Researcher: The target is a DUF4286 domain-containing protein from Opitutaceae.

Target sequence: MPAILYTVRTTCPSVQVRGRYLAWLSPNHVIEVMKGGATGVRIVLPDRASNTAPAVVETQYVFPSRKAFDDYVRLHAPTLRADGLKHFPPDSGITYERQVAEIAAEF

Starting minibinder: SRFEIDLELELPKEEALEYVKGKLELAKELFPDFKPENFKVSEKIDPKTGKSYIYLYLYQKDNKGNEFRLFSKIQLIEEEN

The predicted pose of the binder on its target:
């Protein structure tokens, strides 16, 4: 059974908003996701194309199996997503893209 | 498990202090045997630019092999209005 990579790509309107998001995210929110079943986390700050481009954060969670990920989604994700919306309401200018993938290989 | 965080942030001072407070409270929650001396905070001013920074370092290891290292460098900025 392959491990699952769950990626949350957060696009922020500025480096200041990204800073506030990172301050909330790391490590406090990440630790709560790990308590919910993630066994590894990587937070990635993609290079910006220009000083006017959006500031992005990719949070990459590893779950040991599809079942572990599905349990996380059922048992923990609603509360944790609600907490995120409390700190970063829809009018904050932040947008999210989420991807679920199987990890085929790791070296 | 090993968990390592190394972040550079830009925050207004009030938010930076809340960040530092939040990390301290998290450390106390995660490690029942938390030692306050492992949580190090300093503030430095770059004399050339006048910019202020807060540095935060935490290192803690438990007896189950879990290891946690947190480093943050926070440039203090003015609140945008």
């Amino acid at each position: 059974m392959p491990a699952i990579l769950y990626t949350v790509r957060t696009t922020c309107p500025s480096v200041q908003v990204r800073g506030r998001y990172l301050a909330w995210l790391s490590p406090n929110h990440v630790i709560e996701v790990m308590k919910g079943g993630a066994t590894g986390v990587r937070i990635v700050l993609p290079d910006r194309a220009s000083n006017t481009a959006p500031a992005v954060v990719e949070t990459q969670y590893v779950f040991p199996s599809r079942k572990a990920f599905d349990d996380y989604v059922r048992l923990h994700a609603p509360t944790l997503r609600a907490d995120g919306l409390k700190h970063f309401p829809p009018d904050s200018g932040i947008t999210y893209e989420r991807q679920v993938a199987e990890i085929a290989a790791e070296f | 498990s090993r968990f390592e965080i190394d972040l550079e942030l830009e925050l207004p001072k009030e938010e930076a202090l809340e960040y530092v407070k939040g990390k301290l409270e998290l450390a106390k929650e995660l490690f029942p045997d938390f030692k306050p001396e492992n949580f190090k905070v300093s503030e430095k001013i770059d004399p050339k630019t006048g910019k202020s920074y807060i540095y935060l370092y935490l290192y803690q290891k438990d007896n189950k092999g879990n290891e946690f290292r947190l480093f943050s460098k926070i440039q203090l900025i003015e609140e945008e209005n």

Modeller: All structures and binding effects here are computed predictions, not experimental measurements.

Researcher: The first design swaps binder phenylalanine 3 to methionine and glutamate 79 to proline. Phe3, on the first strand, touches target Pro27 and Ile31, while Glu79, in a loop, has no lasting contact.

Modeller: Predicted binding is improved, and this becomes the working design. Met3 keeps the same partners, Pro79 stays off the target, and binder Glu80 gains a salt bridge to target Arg20. Neither swap can be credited alone.

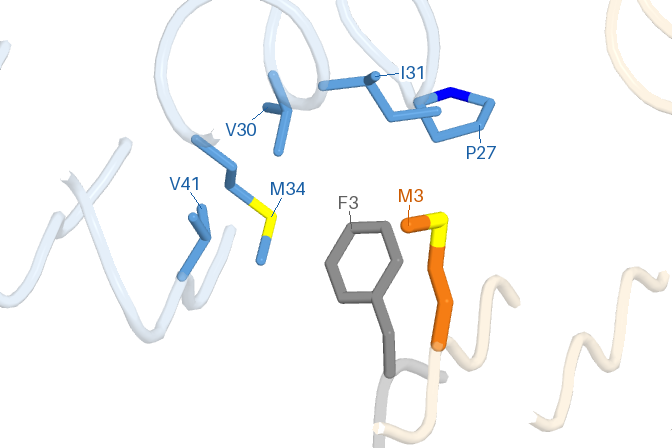
Phenylalanine 3 to methionine near target Pro27 and Ile31, with the old side chain gray, the new orange and target residues blue. Throughout, dashed lines are the polar contacts of just the one model drawn; the text counts only contacts that most of the models share.

Researcher: What about leucine 26 to threonine? From the binder's first helix, Leu26 rests against target Pro27 and Ile31.

Modeller: Predicted affinity is lower, so leucine stays. Thr26 instead touches and hydrogen-bonds to target Asn28, and contacts shift elsewhere, with the Glu80 salt bridge lost. The new bond probably cannot repay the missing hydrophobic packing.

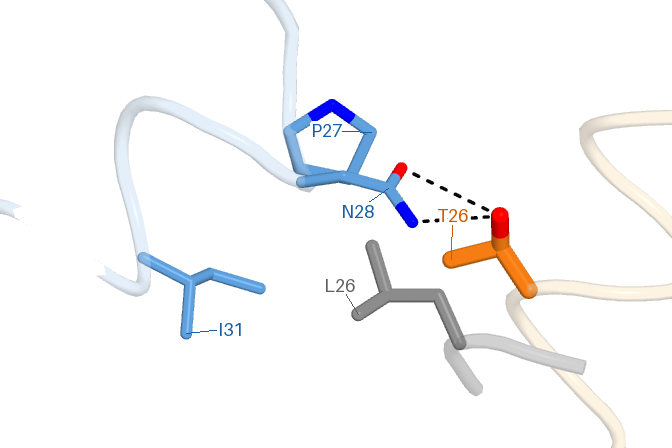
Leucine 26 to threonine, with target Pro27, Asn28 and Ile31.

Researcher: And leucine 11 to tyrosine, on the first strand against target Arg20?

Modeller: That is predicted to be severely damaging, and no reliable bound arrangement emerges. The larger ring may not fit against the target helix.

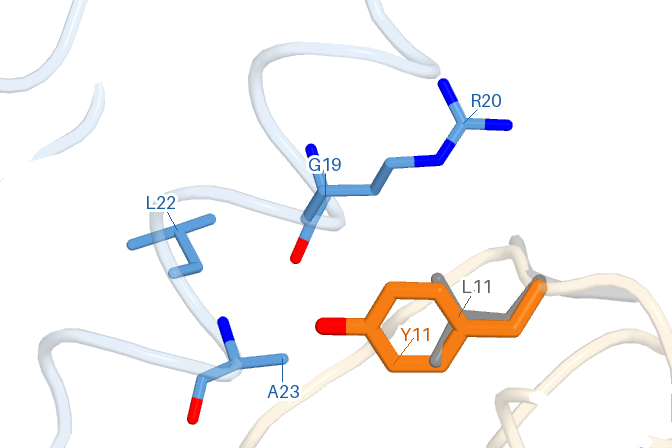
Leucine 11 to tyrosine, overlaid on the earlier pose beside target Gly19 and Arg20.

Researcher: Suppose the helix takes glutamate 15 to alanine and tyrosine 19 to glycine. They touch target Arg20 and Ala23, respectively.

Modeller: Predicted binding is greatly reduced, and the binder's placement becomes uncertain. Both swaps remove contact surface, and glycine may loosen the helix, but their effects cannot be separated.

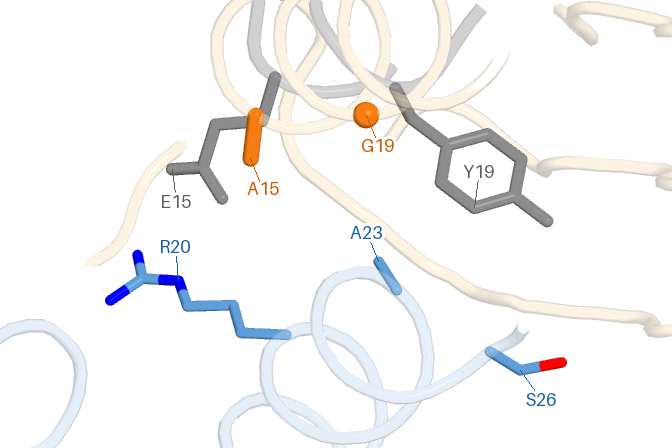
Glutamate 15 to alanine and tyrosine 19 to glycine, with target Arg20 and Ala23.

Researcher: On the binder's fourth strand, Phe68 lies against target Pro27. How does phenylalanine 68 to valine fare?

Modeller: It is far inferior by the score, with no dependable complex. Aromatic rings stack well on proline, and valine is probably too short to substitute.

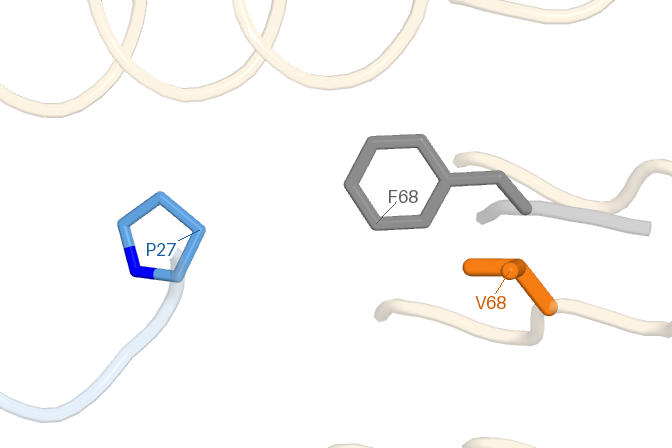
Phenylalanine 68 to valine beside target Pro27.

Researcher: What if leucine 26 to glutamine accompanies phenylalanine 68 to alanine? Both original residues touch target Pro27, and the leucine also meets Ile31.

Modeller: The predicted effect is strongly negative, leaving the binding mode unresolved. Together the swaps likely strip much of the hydrophobic cover from that proline.

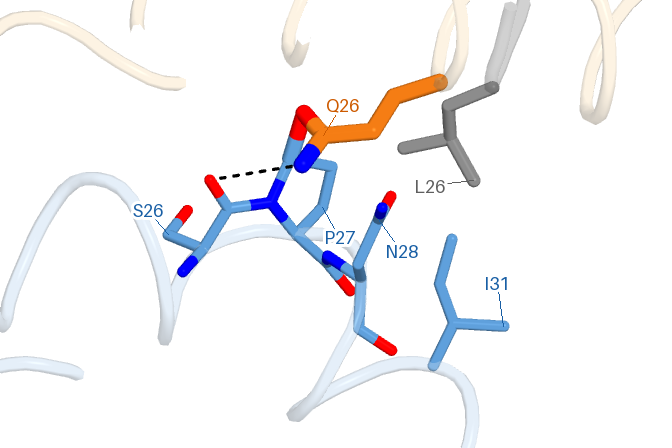
Leucine 26 to glutamine, with target Pro27 and Ile31.

Researcher: How about glutamate 15 to lysine, where the binder leans on target Arg20?

Modeller: Predicted binding is reduced. Lys15 makes no persistent contact, plausibly because the arginine repels its positive charge.

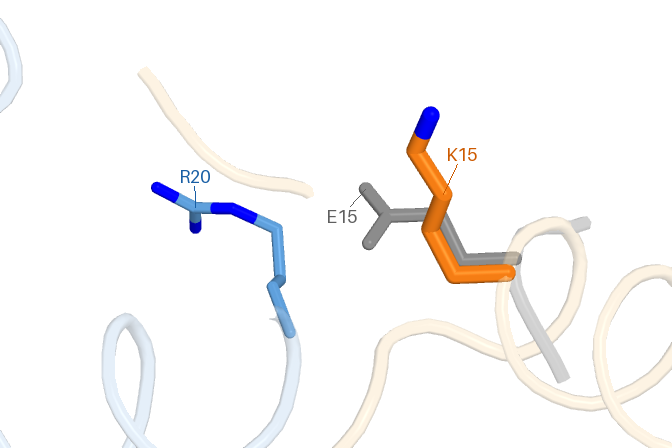
Glutamate 15 to lysine beside target Arg20.

Researcher: In the binder helix, Lys23 hydrogen-bonds to target Asn28 and the backbone of target Ala23 and Ser26, while lying against Pro27. What does lysine 23 to arginine do?

Modeller: Predicted affinity is much lower, and the binder cannot be placed reliably. The charge is conserved, so I suspect the broad guanidinium group fits poorly where lysine's compact tip sits.

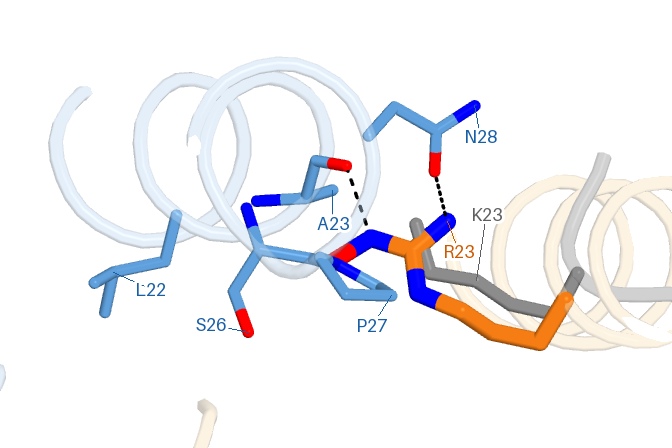
Lysine 23 to arginine among target Ala23, Ser26, Pro27 and Asn28.

Researcher: And phenylalanine 68 to tyrosine, at the contact with target Pro27?

Modeller: It is inferior by the score. Tyr68 still meets the proline, but binder Glu10 loses a hydrogen bond to target Gln16. The hydroxyl may be awkward to accommodate, though the contacts give no clear cause.

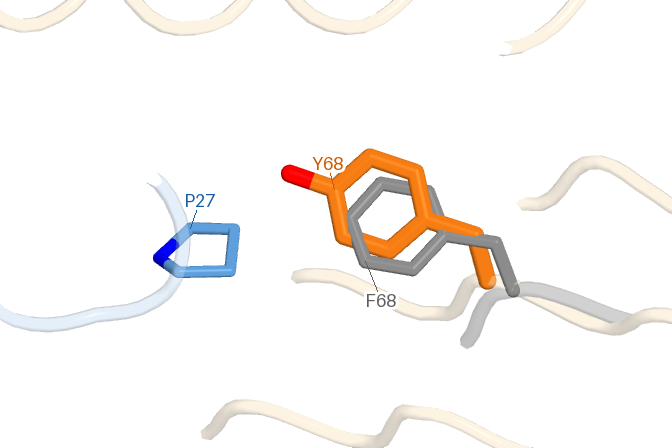
Phenylalanine 68 to tyrosine beside target Pro27.

Researcher: Consider methionine 3 to leucine with tyrosine 19 to phenylalanine. The methionine touches target Pro27 and Ile31, and the tyrosine target Ala23.

Modeller: The pair is predicted to be highly damaging and yields no trustworthy interface. Leucine's branching or the missing hydroxyl could be responsible.

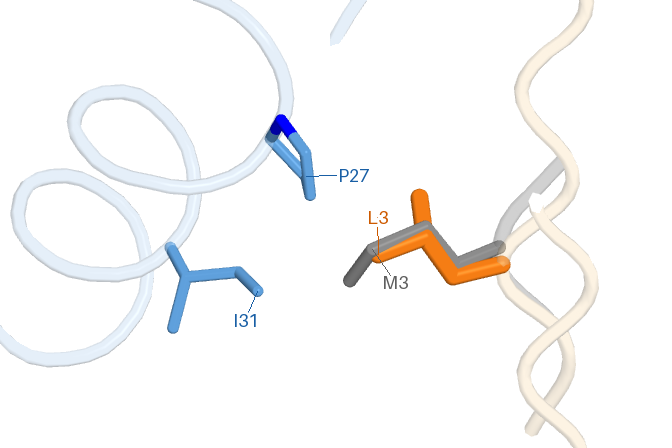
Methionine 3 to leucine, with target Pro27 and Ile31.

Researcher: What of isoleucine 77 to valine, in a binder loop that only grazes target Gln16?

Modeller: Predicted affinity is much higher, and Val77 joins the working design. It settles against Gln16, as does binder Pro12, while binder Glu78 adds a backbone hydrogen bond there. Binder Leu11 also reaches target Gly19, although the Glu10 hydrogen bond and Glu80 salt bridge disappear. The smaller side chain may let the loop sit closer.

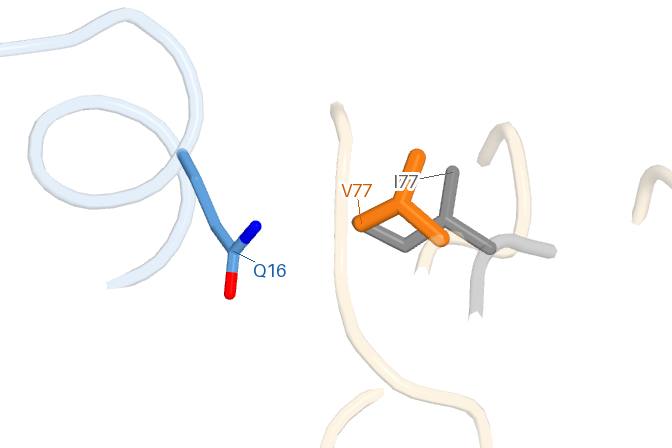
Isoleucine 77 to valine beside target Gln16.

Researcher: In the binder helix, Gly22 just brushes target Asn28. What happens with glycine 22 to aspartate?

Modeller: That is predicted to be strongly advantageous, so the working design takes it too. Asp22 hydrogen-bonds to Asn28. Its carboxylate likely suits the amide, and replacing glycine may also steady the helix.

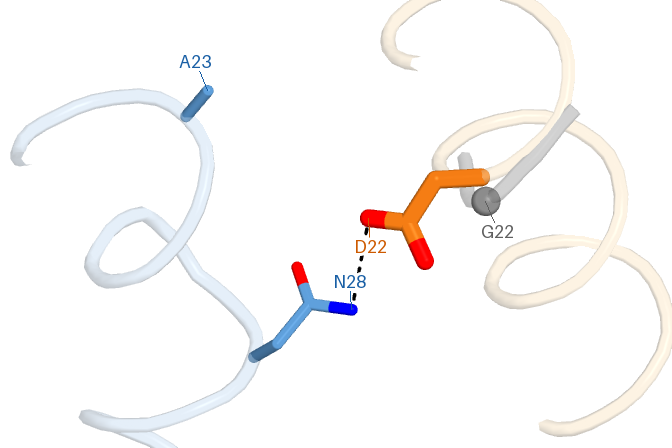
Glycine 22 to aspartate, with target Ala23 and Asn28.

Researcher: How about lysine 23 to serine plus valine 77 to serine? The lysine bonds to target Ala23, Ser26 and Asn28, and the valine touches target Gln16.

Modeller: Predicted binding is sharply reduced, with no convincing placement. Serine probably lacks both lysine's reach and valine's nonpolar surface, though either loss could dominate.

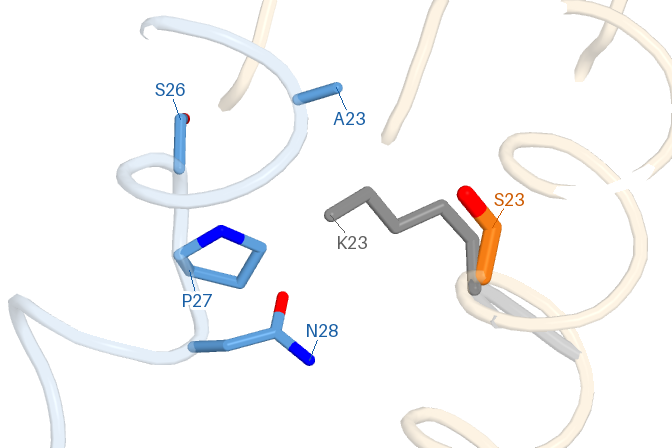
Lysine 23 to serine, overlaid on the earlier pose near target Ala23, Ser26 and Asn28.

Researcher: Take glutamate 15 to glutamine with leucine 26 to alanine. Glu15 now forms a salt bridge with target Arg20, and Leu26 covers target Pro27, Asn28 and Ile31.

Modeller: This design is far inferior by the score, and its bound geometry is uncertain. Losing a charge pair and hydrophobic bulk together is a plausible cause.

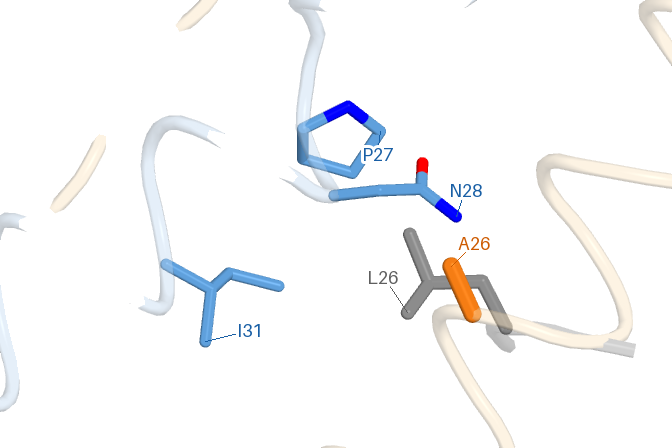
Leucine 26 to alanine, with target Pro27, Asn28 and Ile31.

Researcher: And methionine 3 to glutamine with glutamate 15 to leucine? The former position meets target Pro27 and Ile31, the latter target Arg20.

Modeller: The predicted effect is negative. Gln3 only skims target Ile31 and Met34, while Leu15 touches Arg20 without a salt bridge. Each position seems less well matched to its partners.

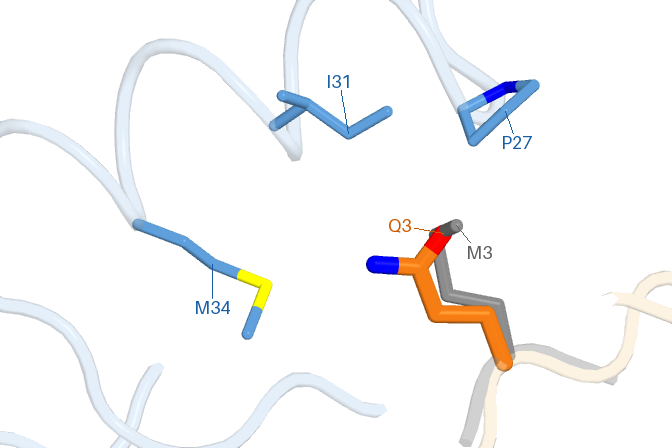
Methionine 3 to glutamine, with target Pro27, Ile31 and Met34.

Researcher: What about isoleucine 5 to leucine and glutamate 78 to aspartate? Ile5, on the first strand, touches target Pro27, and Glu78 has its backbone hydrogen bond with target Gln16.

Modeller: Predicted affinity is lower. Leu5 touches target Ser26 and Pro27, and Asp78 keeps the bond, but binder Leu7 loses target Leu22. Altered packing along the strand may be the cost.

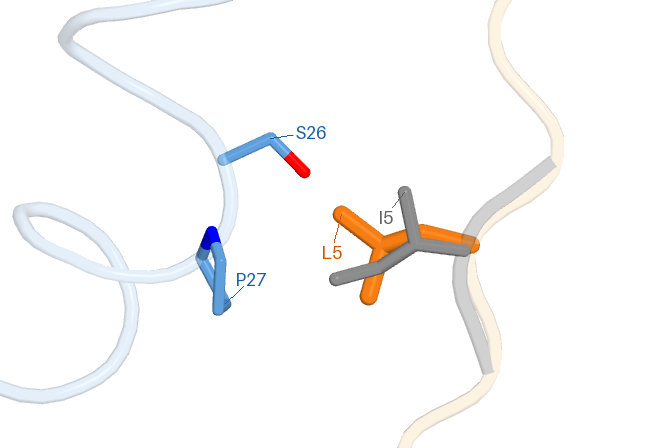
Isoleucine 5 to leucine, with target Ser26 and Pro27.

Researcher: Suppose leucine 11 to glycine comes with phenylalanine 68 to isoleucine. Leu11 rests on target Gly19 and Arg20, and Phe68 on target Pro27.

Modeller: Together they are predicted to be very damaging. Ile68 still reaches the proline, but Gly11 has no stable contact, and binder Glu10, Pro12 and Glu15 lose their packing against target Val15, Gln16 and Arg20. Leu11 may support that whole patch, though its swap is not isolated here.

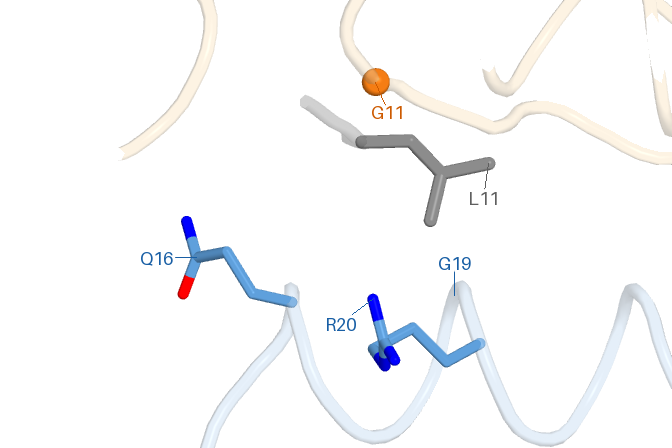
Leucine 11 to glycine, with target Gln16, Gly19 and Arg20.

Researcher: What does glutamate 80 to arginine do? This loop residue hydrogen-bonds to target Ser14 and meets target Gln16 through packing and a backbone hydrogen bond.

Modeller: Predicted binding is greatly reduced. Arg80 holds no steady contact, and binder Pro12, Val77 and Glu78 let go of Gln16. Binder Leu9 gains target Gly19 and binder Glu10 bonds to Gln16 again, apparently without compensating. Glu80 probably helps anchor the loop.

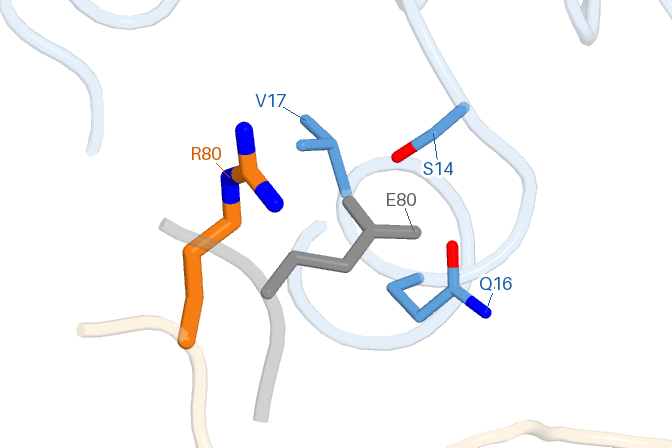
Glutamate 80 to arginine, with target Ser14 and Gln16.

Researcher: Which design is best overall?

Modeller: The working design, far superior to the start by the score. It carries phenylalanine 3 to methionine, glycine 22 to aspartate, isoleucine 77 to valine and glutamate 79 to proline.

Final sequence: SRMEIDLELELPKEEALEYVKDKLELAKELFPDFKPENFKVSEKIDPKTGKSYIYLYLYQKDNKGNEFRLFSKIQLVEPEN

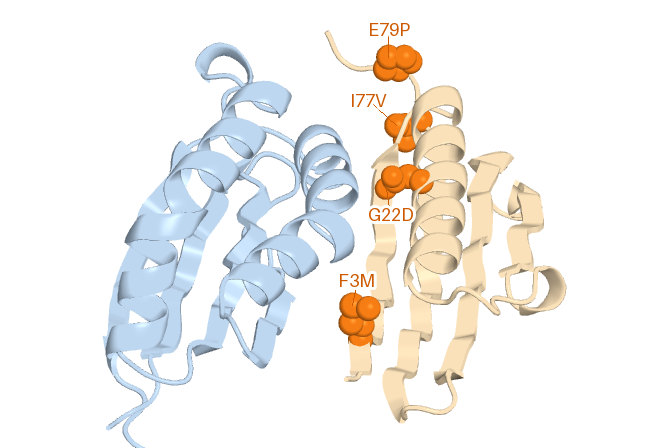
The final complex, with the target pale blue, the binder pale orange and side chains changed from the start as orange spheres.

Researcher: So what does this target want from a binder?

Modeller: The predictions favor hydrophobic cover over target Pro27 and Ile31, supplied by binder Met3, Ile5, Leu26, Leu30 and Phe68. Beside that patch, they favor aspartate at binder position 22 and lysine at 23, both bonding to target Asn28, with the lysine also reaching the target backbone.

Near target Arg20, they prefer leucine at binder position 11 and negatively charged glutamate at 15. Around target Ser14 and Gln16, they prefer a close-fitting binder loop with compact Val77 and hydrogen-bonding Glu80.

They argue against positive charge at binder positions 15 and 80, a bulky ring at 11, and small or polar residues at 26 and 68. Even similar side chains, such as arginine at 23 or tyrosine at 68, lower predicted affinity, so shape appears to matter alongside chemistry.